Researcher: The target is a DUF1642 domain-containing protein from Lacticaseibacillus, possibly just one domain of it: MSEEKLYAVKNDEGKYWDFGSDNGDFWTVCDNIRPTATCEKEAKQVSASFGGHVVTLVEEPKKVVLTEEQAKIVENANMDKYPASYIFEPARCCDDEKLLIQALANGYTVAKKKRYLLPMEGFGEHQGYSYMEDGIWYINTAPTQDYAVKHGYTVTKDEYDSAPNWVKILKPVEVTDDGIR

The starting design is a 73-residue minibinder: MEEYYFRIDGYTVRAYINAKDNIIKLKIYFEDEDYEIYLDVEDFEEDYDYDYIIRRSKDDAKVFVEYLKLAQQ

Where do they meet?

Modeller: The binder's fourth strand runs along target residues Ile136 to Asn140, pairing backbones at Ile139. Its helix lies against the target's Met120 to Phe123 stretch and a patch around Trp166. All structures and outcomes here are computed rather than measured.

Researcher: What do D60A and V63T do to affinity?

Modeller: They raise predicted affinity, and this variant becomes the running best. In the binder's helix, Thr63 keeps valine's packing on target Gly122 and Phe123 and adds a hydrogen bond to the Gly122 backbone. Ala60 still touches Phe123, now joined by binder Leu39 and Tyr67. The new bond and the removal of a charge beside that ring may both help.

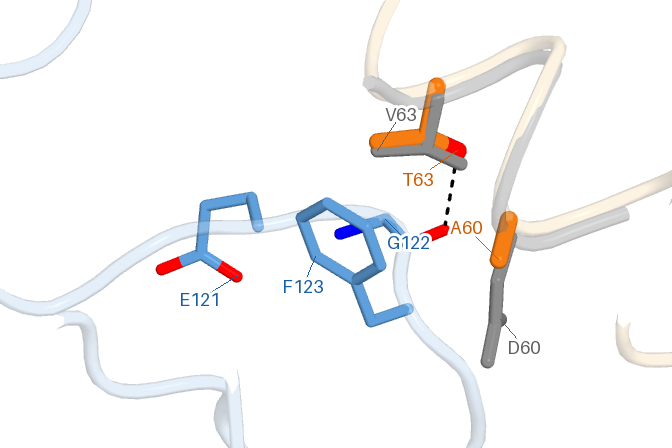
V63T and D60A near target Glu121, Gly122 and Phe123, with old side chains gray, new ones orange and target residues blue. Throughout, dashed lines are the polar contacts of just the one model drawn; the description keeps to bonds found in a majority of the models.

Researcher: Do D40N and F64Y leave the target bound more firmly than the running best does?

Modeller: No, less firmly, by prediction. On the strand, Asn40 keeps its backbone pairing with target Ile139 but loses a hydrogen bond to Asn140. In the helix, Tyr64 gives up packing on Ile139, meets Phe123 and hydrogen-bonds to Trp166. A hydroxyl may suit that greasy pocket poorly, though either mutation could be responsible.

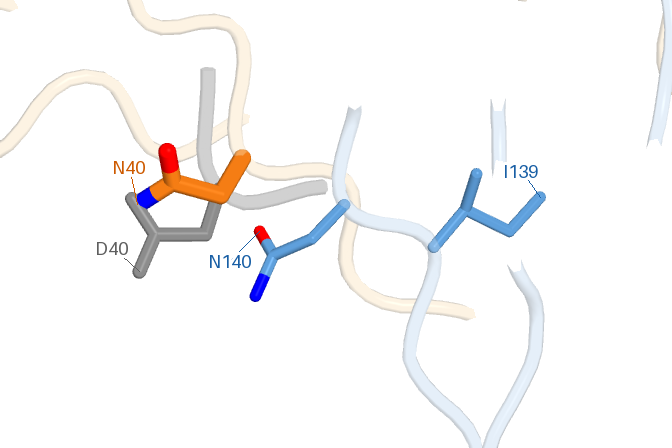
D40N beside target Ile139 and Asn140.

Researcher: Does Y67R favour binding or disfavour it?

Modeller: It strongly disfavours predicted binding, and the binder no longer settles into a reliable position. Its Tyr67 lies against target Met120, Phe123 and Leu170 and hydrogen-bonds to the Glu121 backbone. Flexible, charged arginine presumably cannot replace a flat ring among those nonpolar neighbours.

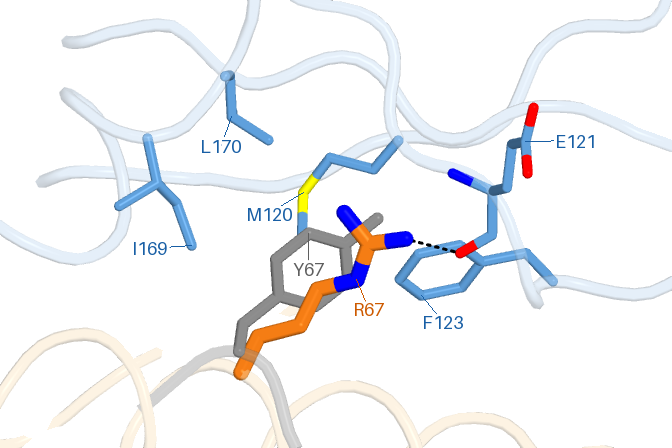
Y67R with target Met120, Glu121, Phe123, Ile169 and Leu170.

Researcher: How do E42K and F64A affect affinity?

Modeller: They reduce it in the prediction. The binder's loop residue Glu42 only grazes target Thr141 and Tyr147, and lysine finds no lasting partner. Ala64 loses phenylalanine's packing on target Ile139 and Trp166, merely brushing Phe123. That emptied space seems the likelier cause.

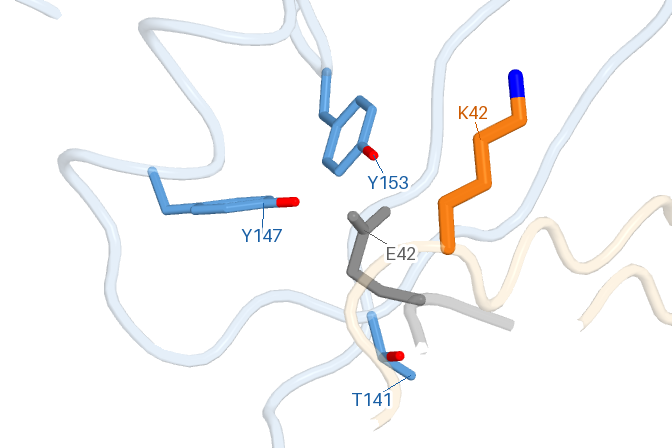
E42K near target Thr141, Tyr147 and Tyr153.

Researcher: Is the target held more firmly with Y38Q, F44L and F64Y?

Modeller: No, the predicted hold is far weaker. Gln38 touches target Asn140, but loses tyrosine's packing on Ile136 and Tyr138 and its backbone pairing with Trp137. Binder Leu39 also leaves target Phe123 and Ile139. Tyr64 keeps the old contacts and loop position 44 has none, so I suspect the loosened strand.

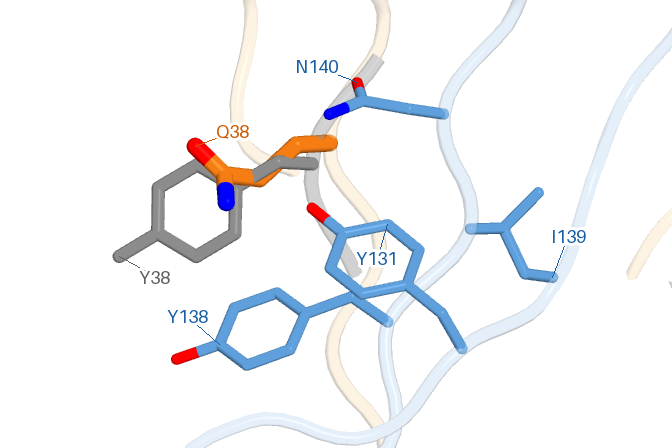
Y38Q near target Tyr138, Ile139 and Asn140, with the old binder laid onto the new pose.

Researcher: Do I37A and F44M help binding or hinder it?

Modeller: Neither, the prediction suggests. On the strand, Ala37 loses target Ile139 but still reaches Trp166, while Met44 stays clear of the target, as phenylalanine does. Position 37 apparently needs little bulk. Neither mutation is kept.

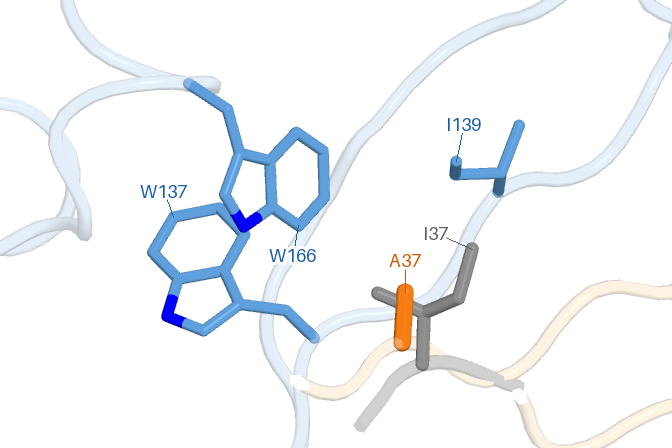
I37A beside target Trp137, Ile139 and Trp166.

Researcher: What happens to affinity with R56Q and A71P?

Modeller: Predicted affinity falls sharply. Ala71, near the end of the binder's helix, nestles against target Asn165, Trp166 and Ile169. Proline scarcely reaches Ile169, which binder Leu70 now contacts. Lacking a backbone NH, proline probably distorts that turn. Gln56 loses only a glancing contact with target Phe123.

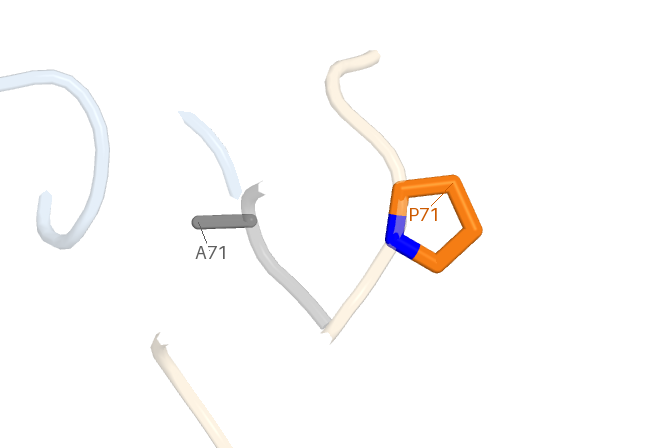
A71P, with the old binder laid onto the new pose and no target residue close enough to draw.

Researcher: Does L39I give a firmer hold than the running best?

Modeller: Yes, the modelled hold is firmer, and Ile39 is carried forward. Both side chains pack on target Phe123 and Ile139, so the contacts don't explain the gain. Isoleucine branches near the backbone, which favours strands and may steady this one.

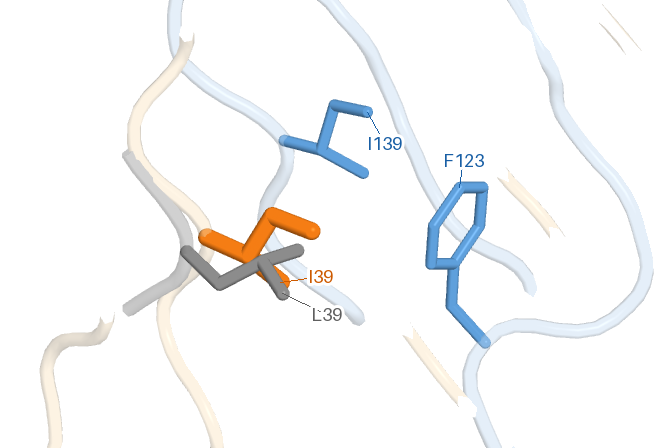
L39I against target Phe123 and Ile139.

Researcher: Are A60V, Y67M and L70Y favourable or unfavourable together?

Modeller: Very unfavourable for predicted binding, with no dependable bound arrangement. All three are in the binder's helix, where Ala60 meets target Phe123 and Leu70 skims Ile169. Losing Tyr67's ring and its hydrogen bond to target Glu121 is a plausible cause, but the larger residues at 60 and 70 could contribute.

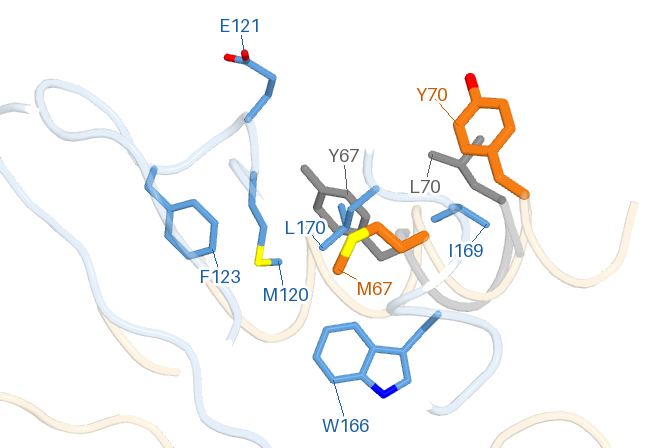
Y67M and L70Y near target Met120, Phe123, Trp166 and Ile169.

Researcher: What do Y16F, I37V and D40Y do to affinity?

Modeller: They raise it, by prediction, giving a new running best. Val37 keeps target Ile139 and Trp166 and adds Tyr138. Tyr40 makes the same contacts as aspartate, with target Ile139 and Asn140, and position 16, on the second strand, stays off the interface. Valine and tyrosine both suit strands, but no single mutation can be credited.

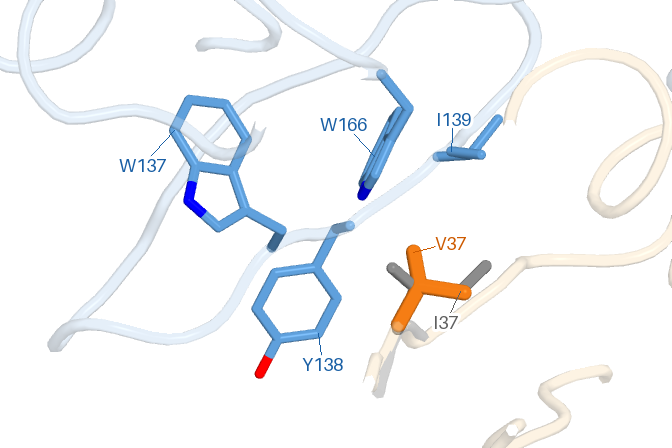
I37V among target Trp137, Tyr138, Ile139 and Trp166.

Researcher: Do I39V, E42Q and L68T leave the target more firmly bound?

Modeller: No, far less firmly in the model. Shorter Val39 hardly reaches target Phe123 and Ile139, and binder Val37 loses Tyr138 and Trp166. In the running best, Glu42 now hydrogen-bonds to target Thr141 and the backbone of Glu125 and His126; glutamine only rests on His126. Thr68 still meets target Trp166. Both the thinner packing and the lost bonds could matter.

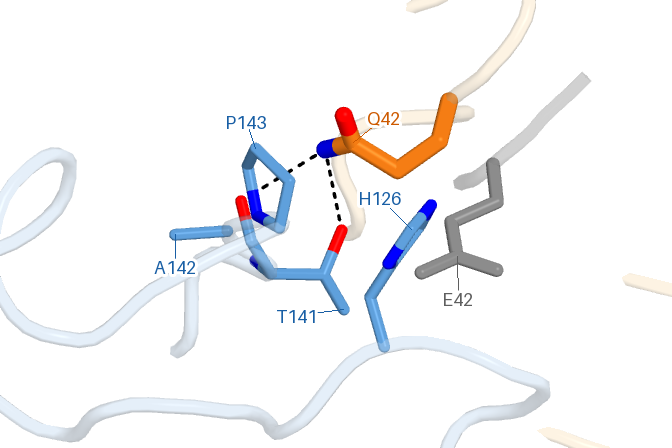
E42Q near target His126 and Thr141, with the old binder laid onto the new pose.

Researcher: Do Y38A, Y40M and Y67I favour binding?

Modeller: They are predicted to disfavour it. Ala38 and Met40 keep the backbone pairing, though Ala38 loses target Ile136. Ile67 touches target Phe123 and Trp166 but gives up Met120, Leu170 and the hydrogen bond to Glu121. Being nonpolar may not be enough at 67.

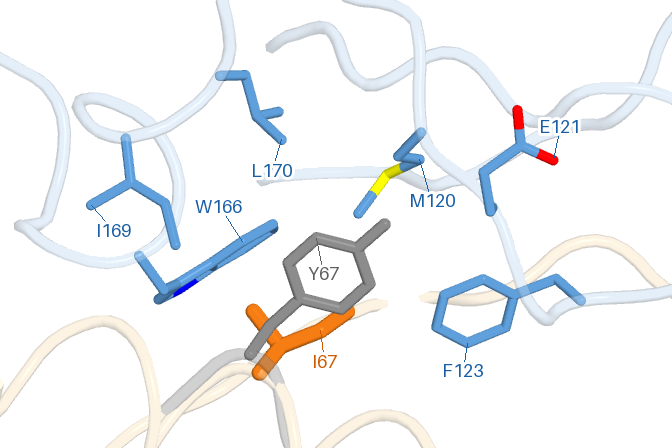
Y67I with target Met120, Glu121, Phe123, Trp166 and Leu170.

Researcher: How does Y40E change affinity?

Modeller: It leaves predicted affinity about the same, so Tyr40 stays. Glutamate retains the pairing with target Ile139 and the packing on Asn140, and adds a hydrogen bond to the Thr141 backbone. This position seems to work mainly through its own backbone.

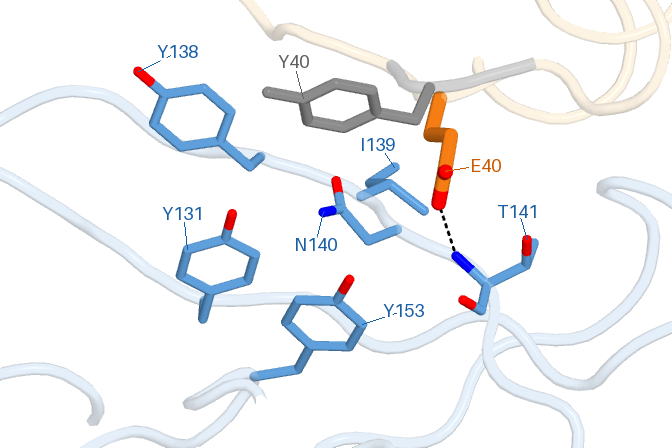
Y40E near target Ile139, Asn140 and Thr141.

Researcher: Is the hold any firmer with Y35D and I39N?

Modeller: No, it is predicted to be much weaker, and the binder shifts. Asp35 loses tyrosine's contact with target Trp166. Asn39 abandons the packing on Phe123 and Ile139 and instead pairs backbones with Trp137 and Ile139, while binder Tyr40 takes over that packing. Polar replacements on this nonpolar face probably make the strand slip.

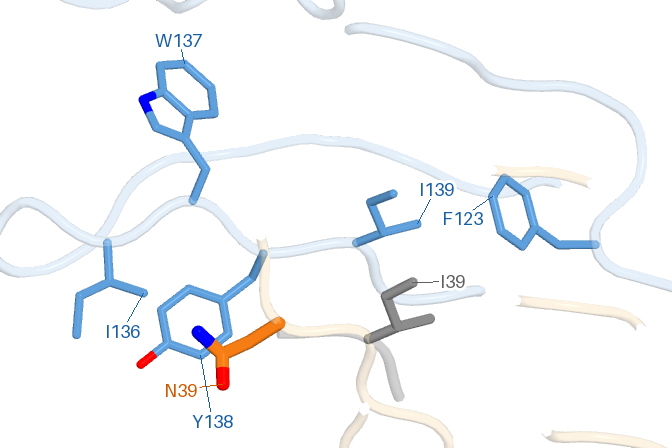
I39N near target Phe123, Trp137, Tyr138 and Ile139.

Researcher: Do Y40N, E42L and A60V work for binding or against it?

Modeller: Neither, going by the prediction, and they are not kept. Leu42 loses glutamate's hydrogen bonds but still touches target Thr141. Asn40 adds backbone pairing with Thr141, Val60 packs on target Phe123, and binder Arg56 bonds to that residue's backbone. Either the gains offset the loss or Glu42's bonds are worth little.

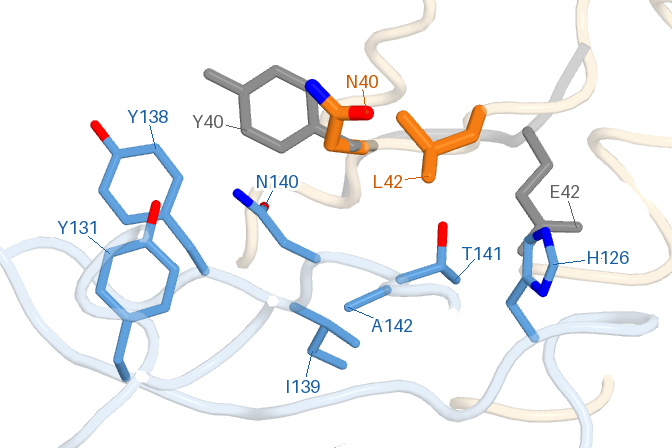
E42L and Y40N near target His126, Ile139, Asn140 and Thr141.

Researcher: What do Y40F and T63S do to affinity?

Modeller: Expected affinity hardly moves, and the running best stands. Phe40 keeps its contacts and adds target Tyr138. Ser63 preserves threonine's packing and hydrogen bond to target Gly122, suggesting that the hydroxyl matters more than the methyl.

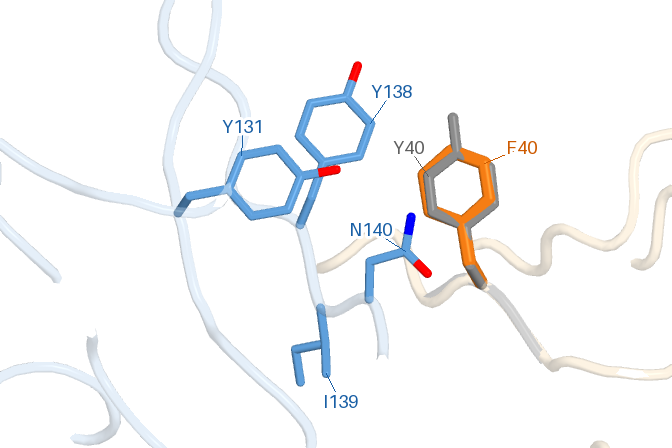
Y40F beside target Tyr138, Ile139 and Asn140.

Researcher: Do V37I, A60Y and Y67M secure the target more firmly?

Modeller: No, far less firmly, by prediction. Ile37 loses target Tyr138, while Tyr60 packs on Phe123 and bonds to its backbone. Met67 retains Met120 and Leu170 and gains Trp166, but loses Phe123 and the Glu121 bond. Binder Ala71 also leaves target Ile169. Losing Tyr67 is again my suspect, though it isn't isolated here.

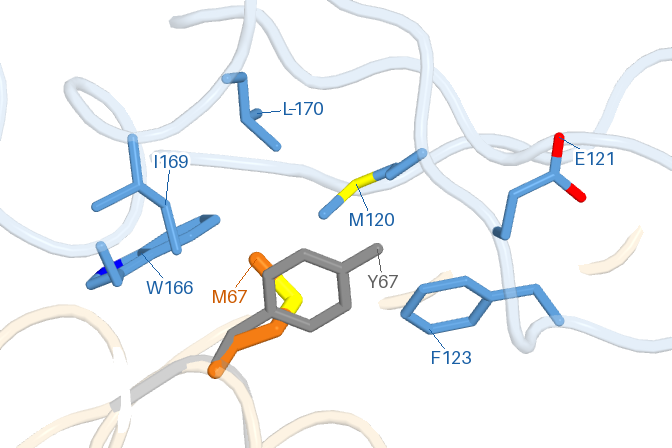
Y67M among target Met120, Glu121, Phe123, Trp166 and Leu170.

Researcher: Which design is best overall?

Modeller: The one carrying Y16F, I37V, L39I, D40Y, D60A and V63T, with a confidently modelled interface and far better predicted binding than the start: MEEYYFRIDGYTVRAFINAKDNIIKLKIYFEDEDYEVYIYVEDFEEDYDYDYIIRRSKDAAKTFVEYLKLAQQ

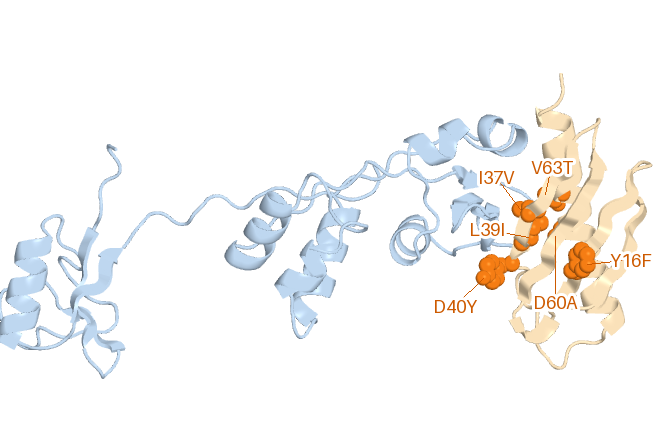
The final complex, with the target pale blue, the binder pale orange and side chains that differ from the start as orange spheres.

Researcher: What does this target want from a binder?

Modeller: The predictions favour a strand paired with target Trp137 and Ile139, beside a helix covering the nonpolar surface from Phe123 to Trp166. On the binder's strand, they favour isoleucine at 39 and, less certainly, tyrosine at 35 and 38. Position 37 accepts small nonpolar residues, 40 takes varied chemistry, and Glu42 in the following loop appears replaceable.

In the helix, the clearest preference is Tyr67, which combines ring packing with a hydrogen bond to the target's backbone. The predictions also favour a small hydroxyl residue at 63, phenylalanine at 64, leucine at 68 and alanine at 71. They argue against replacing Tyr67, shrinking 39 or 64, putting polar residues at 35 or 39, and placing proline at 71, although most of those warnings come from combined mutations.